The target is a DUF7674 domain-containing protein from Sphingobacterium. The site is a largely helical surface where a run of acidic side chains lies beside a small hydrophobic patch, and the binder is an antibody Fv.

Target sequence: MKNKDLFIADLIRIFPNLEEEILDEDYSFSITLQMGSLKRYIQKAIDDDNSDLFDAVVAFLNENLPLVDKKVQNTIFISFLEKLDFSGTPKFKQKLVGTLRRAHGYWKLHDRKKIPG

Starting design: VH: EVQLLESGGGLVQPGGSLRLSCAASGFTLSTYNMSWVRQAPGKGLEWVSSINVFIDSTYYADSVKGRFTISRDNSKNTLYLQMNSLRAEDTAVYYCARNAGYSNDKEIATPVWGQGTTVTVSS VL: QAVLTQPASLSASPGASASLTCTLRSGILGGRKVIYWYQQKPGSPPQYLLRYLSDSYKQQGSGVPSRFSGSKDASANAGILLISGLQSEDEADYYCMIRRSKRRVFGGGTKLTVL

A model of the two together, with the target as the first chain:
């Protein structure tokens, strides 16, 4: 199972634009803050209708969510996925939710909290 | 080929202003974080300013804050440094640098430096 | 108190190894910093060599020979640039850099002489 540090290392290897903020000392002590950084990065892709960047993030999550420990997995859901706003680009919501539901059963968890949009 | 070409340097009196330009080719400037770094004659490297294009934030060294402004024009693929209230200690070669960017299967984006433009502040 | 400290000069023979250090100020956790390394030859702009956070997160610059490598010495709170098999063309100034509080901070540089 990947811990926080291994997950973050893989994330910034694939998305090096995140390195600067995610490894800043204001963020690096908290996976919750680091996931907020990922949320802002991807929210820009959603708002700009950037399919290539969004698809890359979905592929990364599909590959990595089964590999991370439960604490990291819960934080990704609560601090990143549940915070995304798809109101401007509802097709991305369906793509994310459909991919994660088929692969990982995350829709069963959504009864506690819905992904907005 | 990725290239950065600085221009706009020159001789200016203390208190004067200059605007440096950095023309980017071979990549889309709006998708990369960018920096200005300077080097005074015979001295080391000193970071001046950066722009983070993903959160629309700008950052400045304490020595230039309030006097310098980093900006960009995406239609011209060009980064700028507006330098006001220039002082003798601002005399340096000014380098434009591309920081990290998104990379797919081909390669991880690496820092790239321009050739520099010289600013001399002298009375 | 300098944020990054590098020795001003270092000499080594061709074929030998040089170990260039970049010591972080007390209070900065070097294990949490990506340390960037740059080479600058006289009359030229700096060129990126490599960056190192850990063995699981590091990157060699394009075209940079494998004899250049990065590491860290945790007990000294320092980054290390190792250059093995020294060649005369390795004679240059070497700078380390870290990001700190949204800023970029360079070390003072080390002049490497190959004799």
């Amino acid at each position: 199972m990947k811990n926080k540090d291994l997950f973050i290392a893989d994330l910034i290897r694939i998305f090096p634009n995140l390195e600067e903020e995610i490894l800043d000392e204001d963020y690096s002590f908290s996976i919750t803050l680091q996931m907020g950084s990922l949320k802002r990065y991807i929210q820009k892709a959603i708002d700009d209708d950037n399919s290539d960047l969004f698809d890359a993030v979905v592929a990364f999550l599909n590959e990595n969510l089964p590999l991370v420990d439960k604490k990291v997995q819960n934080t990704i859901f609560i601090s990143f996925l549940e915070k995304l706003d798809f109101s401007g680009t509802p097709k991305f919501k369906q793509k994310l939710v459909g991919t994660l539901r088929r692969a990982h059963g995350y829709w069963k968890l959504h009864d506690r909290k819905k992904i907005p949009g | 080929e990725v290239q950065l070409l600085e221009s706009g340097g020159g001789l200016v009196q203390p208190g004067g202003s200059l605007r440096l330009s950095c023309a980017a080719s071979g990549f889309t400037l709006s998708t990369y974080n960018m920096s200005w770094v300077r080097q005074a004659p015979g001295k080391g490297l000193e970071w001046v300013s950066s722009i983070n294009v993903f959160i629309d934030s700008t950052y400045y060294a304490d020595s230039v804050k309030g006097r310098f402004t980093i900006s960009r024009d995406n239609s011209k693929n060009t980064l700028y440094l507006q330098m006001n209230s220039l002082r003798a200690e601002d005399t340096a070669v000014y380098y434009c640098a591309r920081n990290a960017g998104y990379s797919n299967d081909k390669e991880i984006a690496t820092p790239v430096w321009g050739q520099g433009t010289t600013v001399t502040v002298s009375s | 108190q300098a944020v990054l400290t590098q020795p001003a000069s270092l000499s080594a023979s061709p074929g030998a190894s040089a170990s260039l250090t970049c010591t972080l100020r007390s209070g900065i956790l070097g294990g949490r910093k990506v340390i960037y390394w740059y080479q600058q030859k006289p009359g030229s702009p700096p060129q990126y060599l490599l960056r190192y956070l850990s063995d699981s997160y590091k990157q060699q610059g394009s075209g940079v020979p494998s004899r250049f490598s990065g590491s860290k010495d945790a007990s000294a709170n320092a980054g290390i640039l190792l250059i093995s098999g020294l060649q005369s063309e390795d004679e240059a100034d070497y700078y380390c850099m870290i990001r700190r509080s949204k800023r970029r901070v360079f070390g003072g540089g080390t002049k490497l002489t190959v004799l």

Every structure and outcome described here is computed, and none has been measured. Binder residues are marked HC (heavy chain) or LC (light chain), and unmarked residues belong to the target. Numbering is sequential along each chain rather than following an antibody scheme.

In the starting model, target Glu19 is surrounded by LC Val34, LC Tyr36, LC Arg51, LC Tyr57 and LC Arg99, while Glu20 pairs with HC Asn33 and LC Arg104. HC Phe54 and HC Tyr102 add aromatic packing. Each design is compared with its parent, the best design up to that point.

## Design 1: CDR-H2, L2 and L3

HC Phe54Trp/LC Tyr57Glu/LC Arg104Phe comes out far behind in the prediction. The variant cannot be placed reliably, so only the parent's contacts offer clues. There, LC Tyr57 lies against Ile12 and Arg13 and hydrogen-bonds to Glu19, and LC Arg104 forms a salt bridge with Glu20. Adding an acid and removing a base beside these glutamates is probably costly, though the larger ring at HC 54 may contribute.

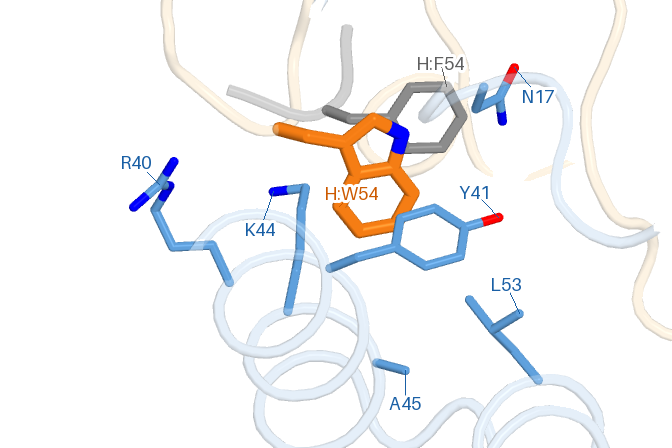
HC Phe54Trp near target Asn17, Tyr41 and Lys44, with the old side chain gray, the new one orange and target residues blue. The close-ups each come from a single predicted structure, whose polar contacts are dashed; some don't hold up in repeat predictions, and the text doesn't count them.

## Design 2: two peripheral side chains

Predicted affinity falls with HC Ile55Ala/LC Lys102Arg. In the parent, HC Ile55 only grazes Glu21, and LC Lys102 just reaches Asp24, Asp26 and Tyr27. One replacement trims a hydrophobic group and the other keeps its charge. The variant has no dependable binding geometry, and such marginal contacts do not explain the loss.

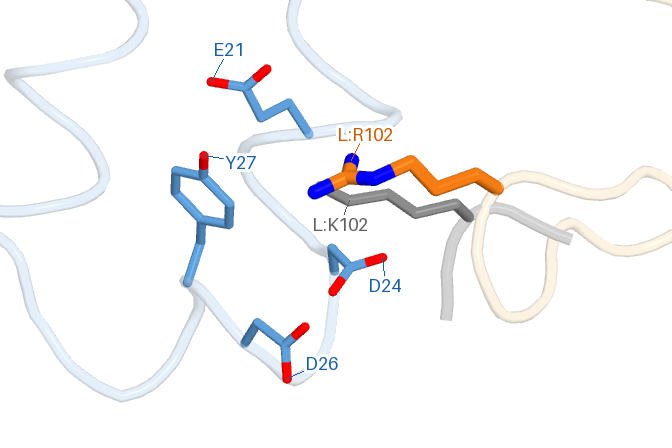
LC Lys102Arg with target Glu21, Asp24, Asp26 and Tyr27.

## Design 3: two aromatics and an arginine

HC Phe54Arg/LC Arg51Ser/LC Tyr57Thr is a poorer predicted binder. Its placement is uncertain, but two partners of Glu19, the LC Arg51 salt bridge and the LC Tyr57 hydrogen bond, give way to short side chains unlikely to reach as far. The HC ring that rests on Asn17 and Tyr41 also goes, so the cost cannot be assigned to one position.

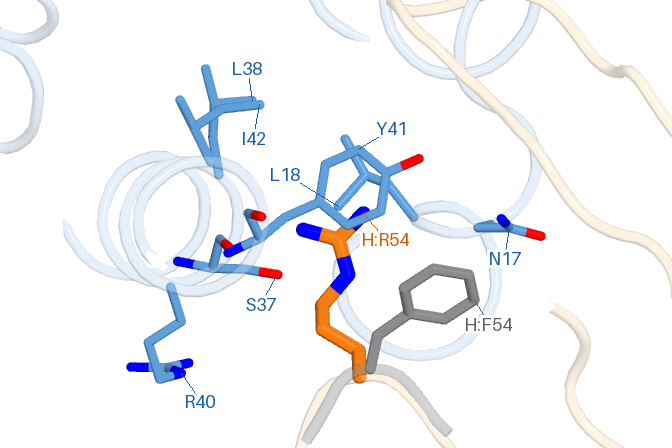
HC Phe54Arg, laid onto the parent's pose, near target Asn17, Arg40 and Tyr41.

## Design 4: CDR-H3 and the LC framework

HC Gly101Lys/LC Arg51Thr is predicted to be deleterious. Again the model gives no trustworthy complex. Threonine cannot reproduce the framework arginine's salt bridge to Glu19, and a long lysine may be hard to fit where the glycine skims Pro16 and Asn17.

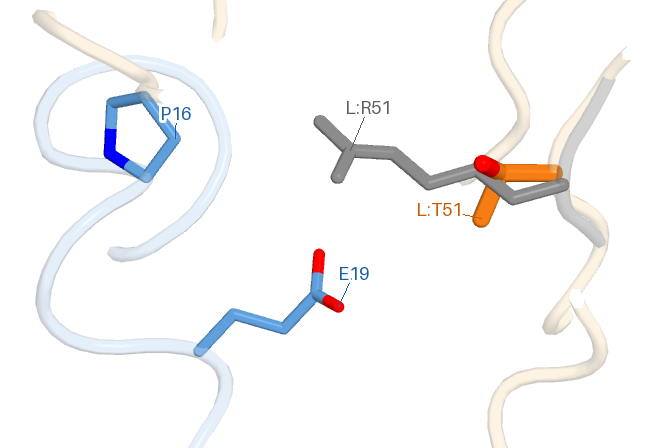
LC Arg51Thr, laid onto the parent's pose, with target Pro16 and Glu19.

## Design 5: serine at HC 101

HC Gly101Ser is predicted to be neutral. The new hydroxyl turns a glancing contact with Asn17 into a hydrogen bond, and HC Ile108 settles against Ile14. A small side chain therefore fits here, but its hydrogen bond may only repay the cost of displacing water. The starting design remains the parent.

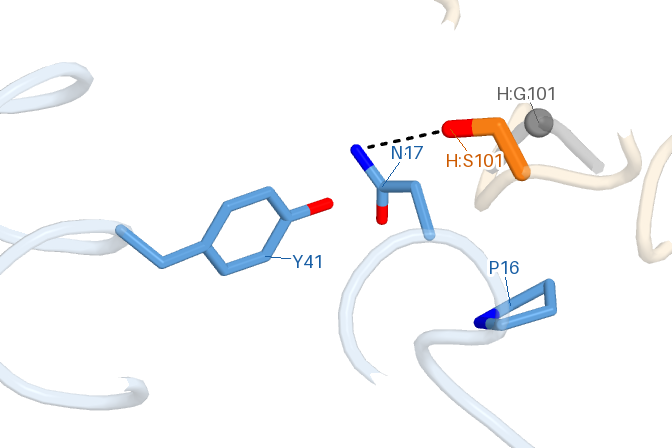
HC Gly101Ser beside target Pro16, Asn17 and Tyr41.

## Design 6: charge changes in three loops

Predicted affinity is essentially unchanged by HC Phe54Asp/HC Tyr102Arg/LC Lys33Ile. HC Asp54 gives up the ring's packing and only brushes Lys44. HC Arg102 leaves the tyrosine's hydrophobic patch of Phe15, Leu53 and Ala56 to lie along Asn17, with a backbone hydrogen bond. LC Ile33 still touches Glu25, without the salt bridge.

Meanwhile HC Asn33 and HC Ala100 gain contacts with Glu20, which may offset these losses. None of the replacements is carried forward.

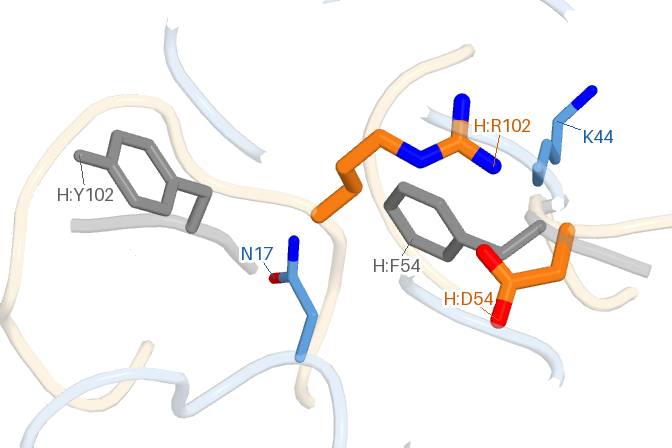
HC Tyr102Arg and HC Phe54Asp with target Asn17 and Lys44, the parent laid onto the new pose.

## Design 7: CDR-H1, H3 and L1

HC Tyr32Phe/HC Ala100Pro/LC Gly31Ser comes out ahead in the prediction and becomes the parent. HC Pro100 rests on Pro16, as the alanine does. HC Phe32 makes a faint new contact with Asn17, and LC 31 still has no consistent partner. Elsewhere, LC Lys102 gains salt bridges to Asp24 and Asp26.

Proline restricts the backbone and may hold CDR-H3 in a suitable shape, but the three contributions cannot be separated.

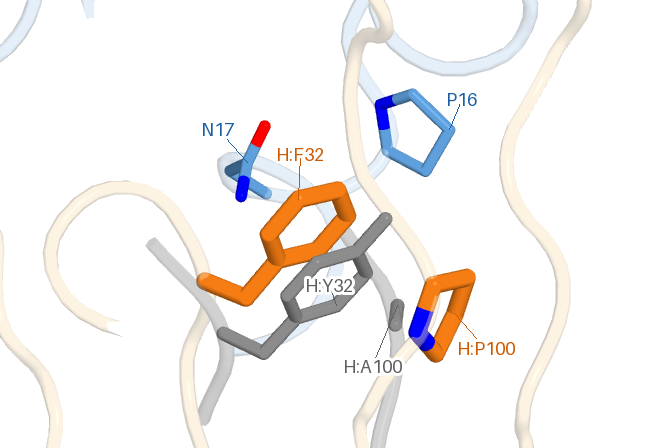
HC Ala100Pro and HC Tyr32Phe with target Pro16 and Asn17.

## Design 8: glutamate at HC 99

Predicted affinity rises with HC Asn99Glu, which is carried forward. The contacts do not readily explain this. An asparagine that scarcely meets Glu20 becomes a negative charge close to it, which should repel, and LC Lys102 loses its bridge to Asp26. HC Asn52 does gain a hydrogen bond to Glu20, so a local rearrangement may outweigh the repulsion.

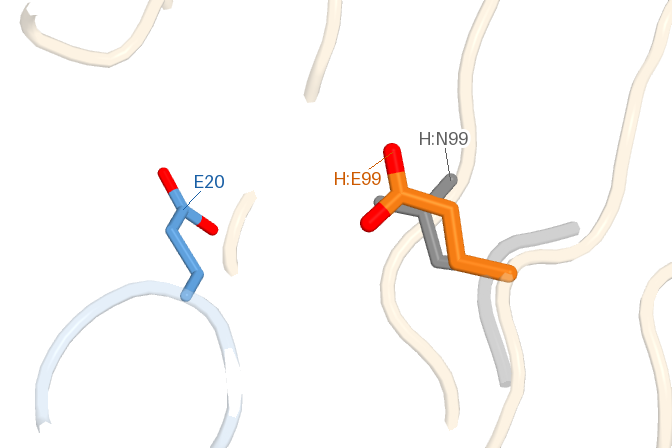
HC Asn99Glu beside target Glu20.

## Design 9: HC 52 and HC 102

HC Asn52His/HC Tyr102Asn is a much poorer predicted binder. The histidine loses the hydrogen bond to Glu20. HC Asn102 still touches Phe15 and hydrogen-bonds to Tyr41, but it no longer covers target Leu53 and Ala56. The bond from HC Thr31 to Asn17 and the bridge from LC Arg51 to Glu19 also disappear. The damage seems to spread across the interface, beyond what new LC packing on Leu23 and Ser28 can repair.

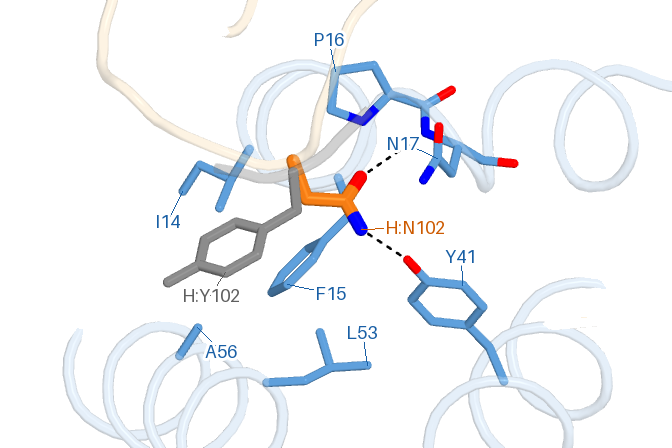
HC Tyr102Asn among target Phe15, Asn17, Tyr41, Leu53 and Ala56.

## Design 10: HC 102 and LC 53

With HC Tyr102Glu/LC Leu53Val, predicted affinity falls sharply. No reliable complex emerges. In the parent, LC Leu53 has only a slight contact with Leu23, whereas HC Tyr102 covers the hydrophobic patch. The likelier cause is therefore the carboxylate, which is expensive to strip of water against a nonpolar surface.

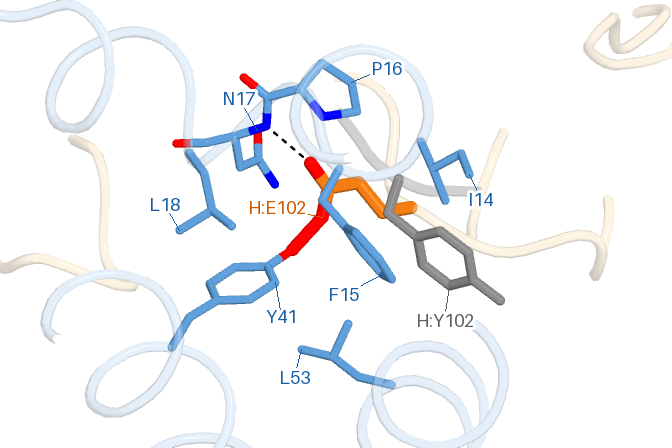
HC Tyr102Glu near target Phe15, Asn17, Tyr41 and Leu53.

## Design 11: two tyrosines and a glycine

HC Phe54Tyr/HC Pro100Gly/LC Arg99Tyr comes out behind in the prediction. HC Tyr54 keeps Tyr41, shifts from Asn17 and Lys44 toward Leu18 and Arg40, and hydrogen-bonds to Glu21. HC Gly100 loses most of the packing on Pro16 and probably loosens the loop. LC Tyr99 lies against Glu19 and Glu20 but cannot form the arginine's salt bridge. Together, the losses appear to exceed the gains.

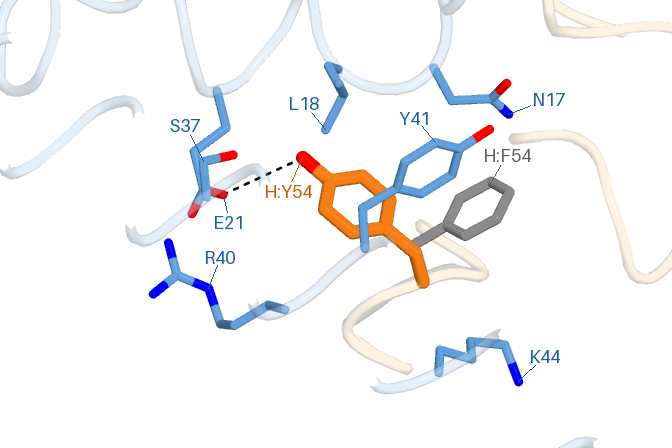
HC Phe54Tyr with target Asn17, Leu18, Glu21, Arg40, Tyr41 and Lys44.

## Design 12: two bases and a tyrosine

The combination HC Asn104Lys/HC Asp105Arg/LC Arg99Tyr is predicted to be neutral, and the parent stays. HC Lys104 forms a salt bridge with Asp52, which the asparagine hardly reaches, while HC 105 has no steady contact before or after. LC Tyr99 again forfeits the bridge to Glu19, and LC Tyr57 loses its packing there. One plausible reading is that the new ion pair balances the lost one.

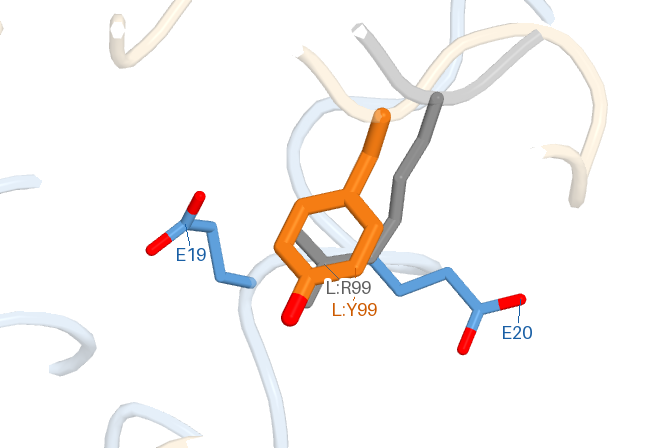
LC Arg99Tyr with target Glu19 and Glu20.

## Design 13: two valines enlarged

HC Val53Leu/LC Val34Ile is predicted to be deleterious. HC 53 stays at the fringe of Lys44, and LC Ile34 keeps Glu19 while also reaching Leu23. However, LC Tyr36 no longer packs against Glu19, and HC Asn52 loses its hydrogen bond to Glu20. Even a little extra bulk may disturb the arrangement around these glutamates.

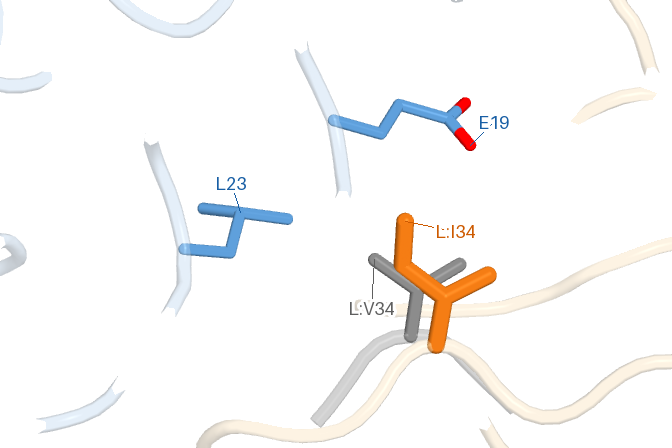
LC Val34Ile beside target Glu19 and Leu23.

## Design 14: histidine at LC 101

LC Ser101His comes out level in the prediction and is not kept. Both side chains merely skirt Asp24 and Glu25, and histidine, mostly uncharged at neutral pH, offers those acids little. HC Phe54 loses its contact with Lys44 at no evident cost.

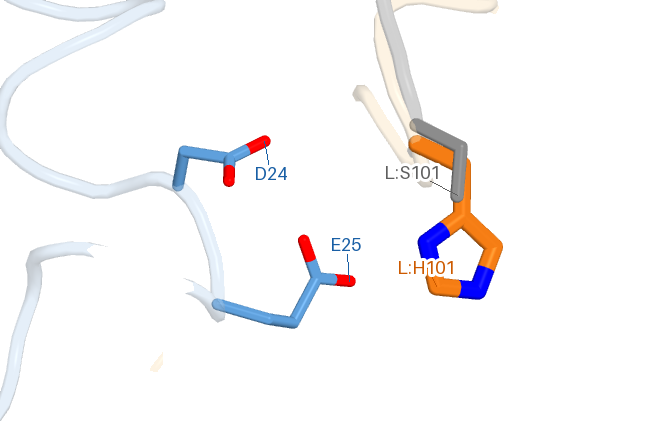
LC Ser101His with target Asp24 and Glu25.

## Design 15: HC 102 and LC 99

HC Tyr102Asp/LC Arg99Leu is a far poorer predicted binder. Like asparagine at this position, HC Asp102 touches Phe15 and hydrogen-bonds to Tyr41 but abandons target Leu53 and Ala56. LC Leu99 keeps the packing on Glu20 and loses the bridge to Glu19. Weakening both regions at once probably accounts for the drop, despite a new salt bridge from LC Arg100 to Glu25.

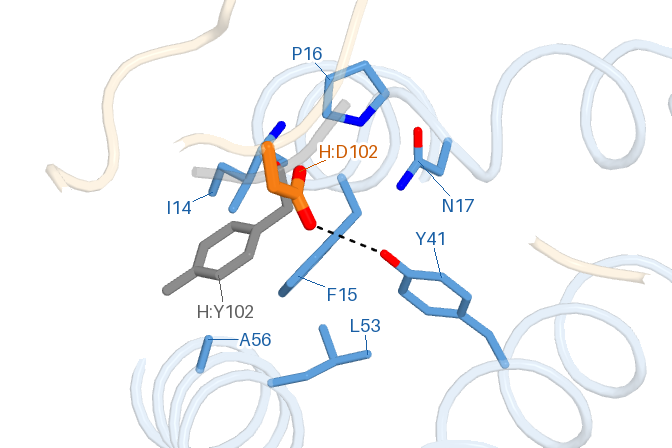
HC Tyr102Asp among target Phe15, Tyr41, Leu53 and Ala56.

## Design 16: HC 104 and LC 53

HC Asn104Lys/LC Leu53Gln is a better predicted binder, and both replacements are kept. The lysine again converts a slight contact with Asp52 into packing and a salt bridge, this time with LC Arg99 intact. LC Gln53, like the leucine, only grazes Leu23. HC Tyr59 gains a hydrogen bond to Glu20, HC Asn52 packs against that same residue, and HC Ile55 meets Arg40. The added ion pair is the simplest explanation, although the lysine is never tested alone.

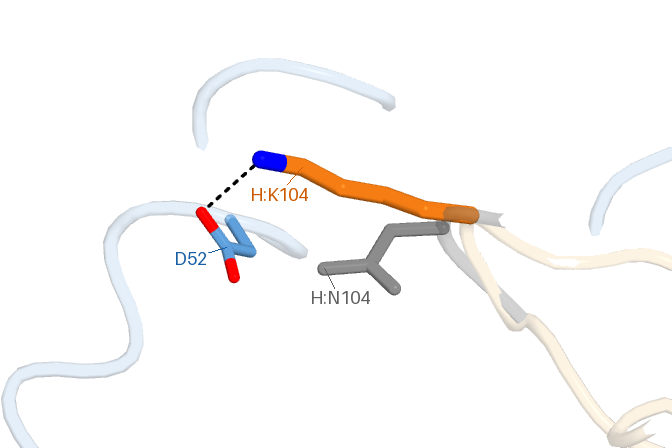
HC Asn104Lys beside target Asp52.

## The resulting antibody

Design 16 is the best overall, far ahead of the start in the prediction and with a confidently modelled interface. It carries HC Tyr32Phe/Asn99Glu/Ala100Pro/Asn104Lys and LC Gly31Ser/Leu53Gln.

Final design: VH: EVQLLESGGGLVQPGGSLRLSCAASGFTLSTFNMSWVRQAPGKGLEWVSSINVFIDSTYYADSVKGRFTISRDNSKNTLYLQMNSLRAEDTAVYYCAREPGYSKDKEIATPVWGQGTTVTVSS VL: QAVLTQPASLSASPGASASLTCTLRSGILGSRKVIYWYQQKPGSPPQYLLRYQSDSYKQQGSGVPSRFSGSKDASANAGILLISGLQSEDEADYYCMIRRSKRRVFGGGTKLTVL

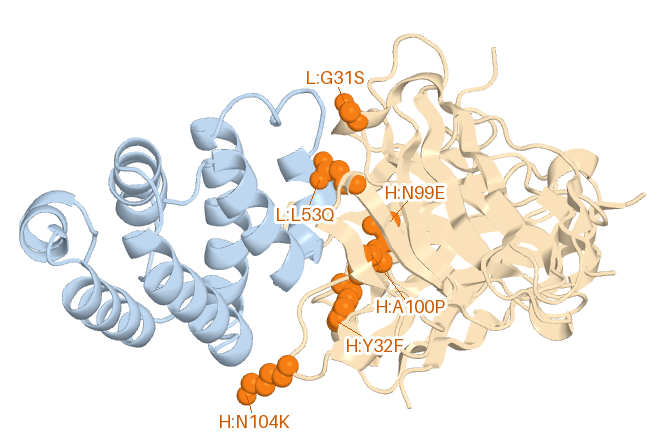
The final complex, with the target pale blue, the binder pale orange and side chains that differ from the start as orange spheres.

## What this target wants

The predictions favor bases and hydrogen-bond donors around the acidic stretch. Glu19 takes salt bridges from LC Arg51 and LC Arg99 and hydrogen bonds from LC Tyr36 and LC Tyr57. Glu20 takes LC Arg104, HC Asn52 and HC Tyr59. Lysines at LC 33 and HC 104 extend the charge pairing to Glu25 and Asp52. HC Glu99 is the exception, favored even though it sits near Glu20.

For packing, the models favor HC Tyr102 over Phe15, Leu53 and Ala56, HC Pro100 against Pro16, and HC Phe54 against Asn17 and Tyr41. Most of these preferences are inferred from combined replacements.

The predictions argue against asparagine or an acid at HC 102, although arginine is tolerated there in one rearranged interface. They also disfavor designs that shorten LC Arg51 or LC Tyr57, or that enlarge HC Val53 and LC Val34 together. Above all, they favor adding contacts while leaving the partners of Glu19 and the cover on the hydrophobic patch in place.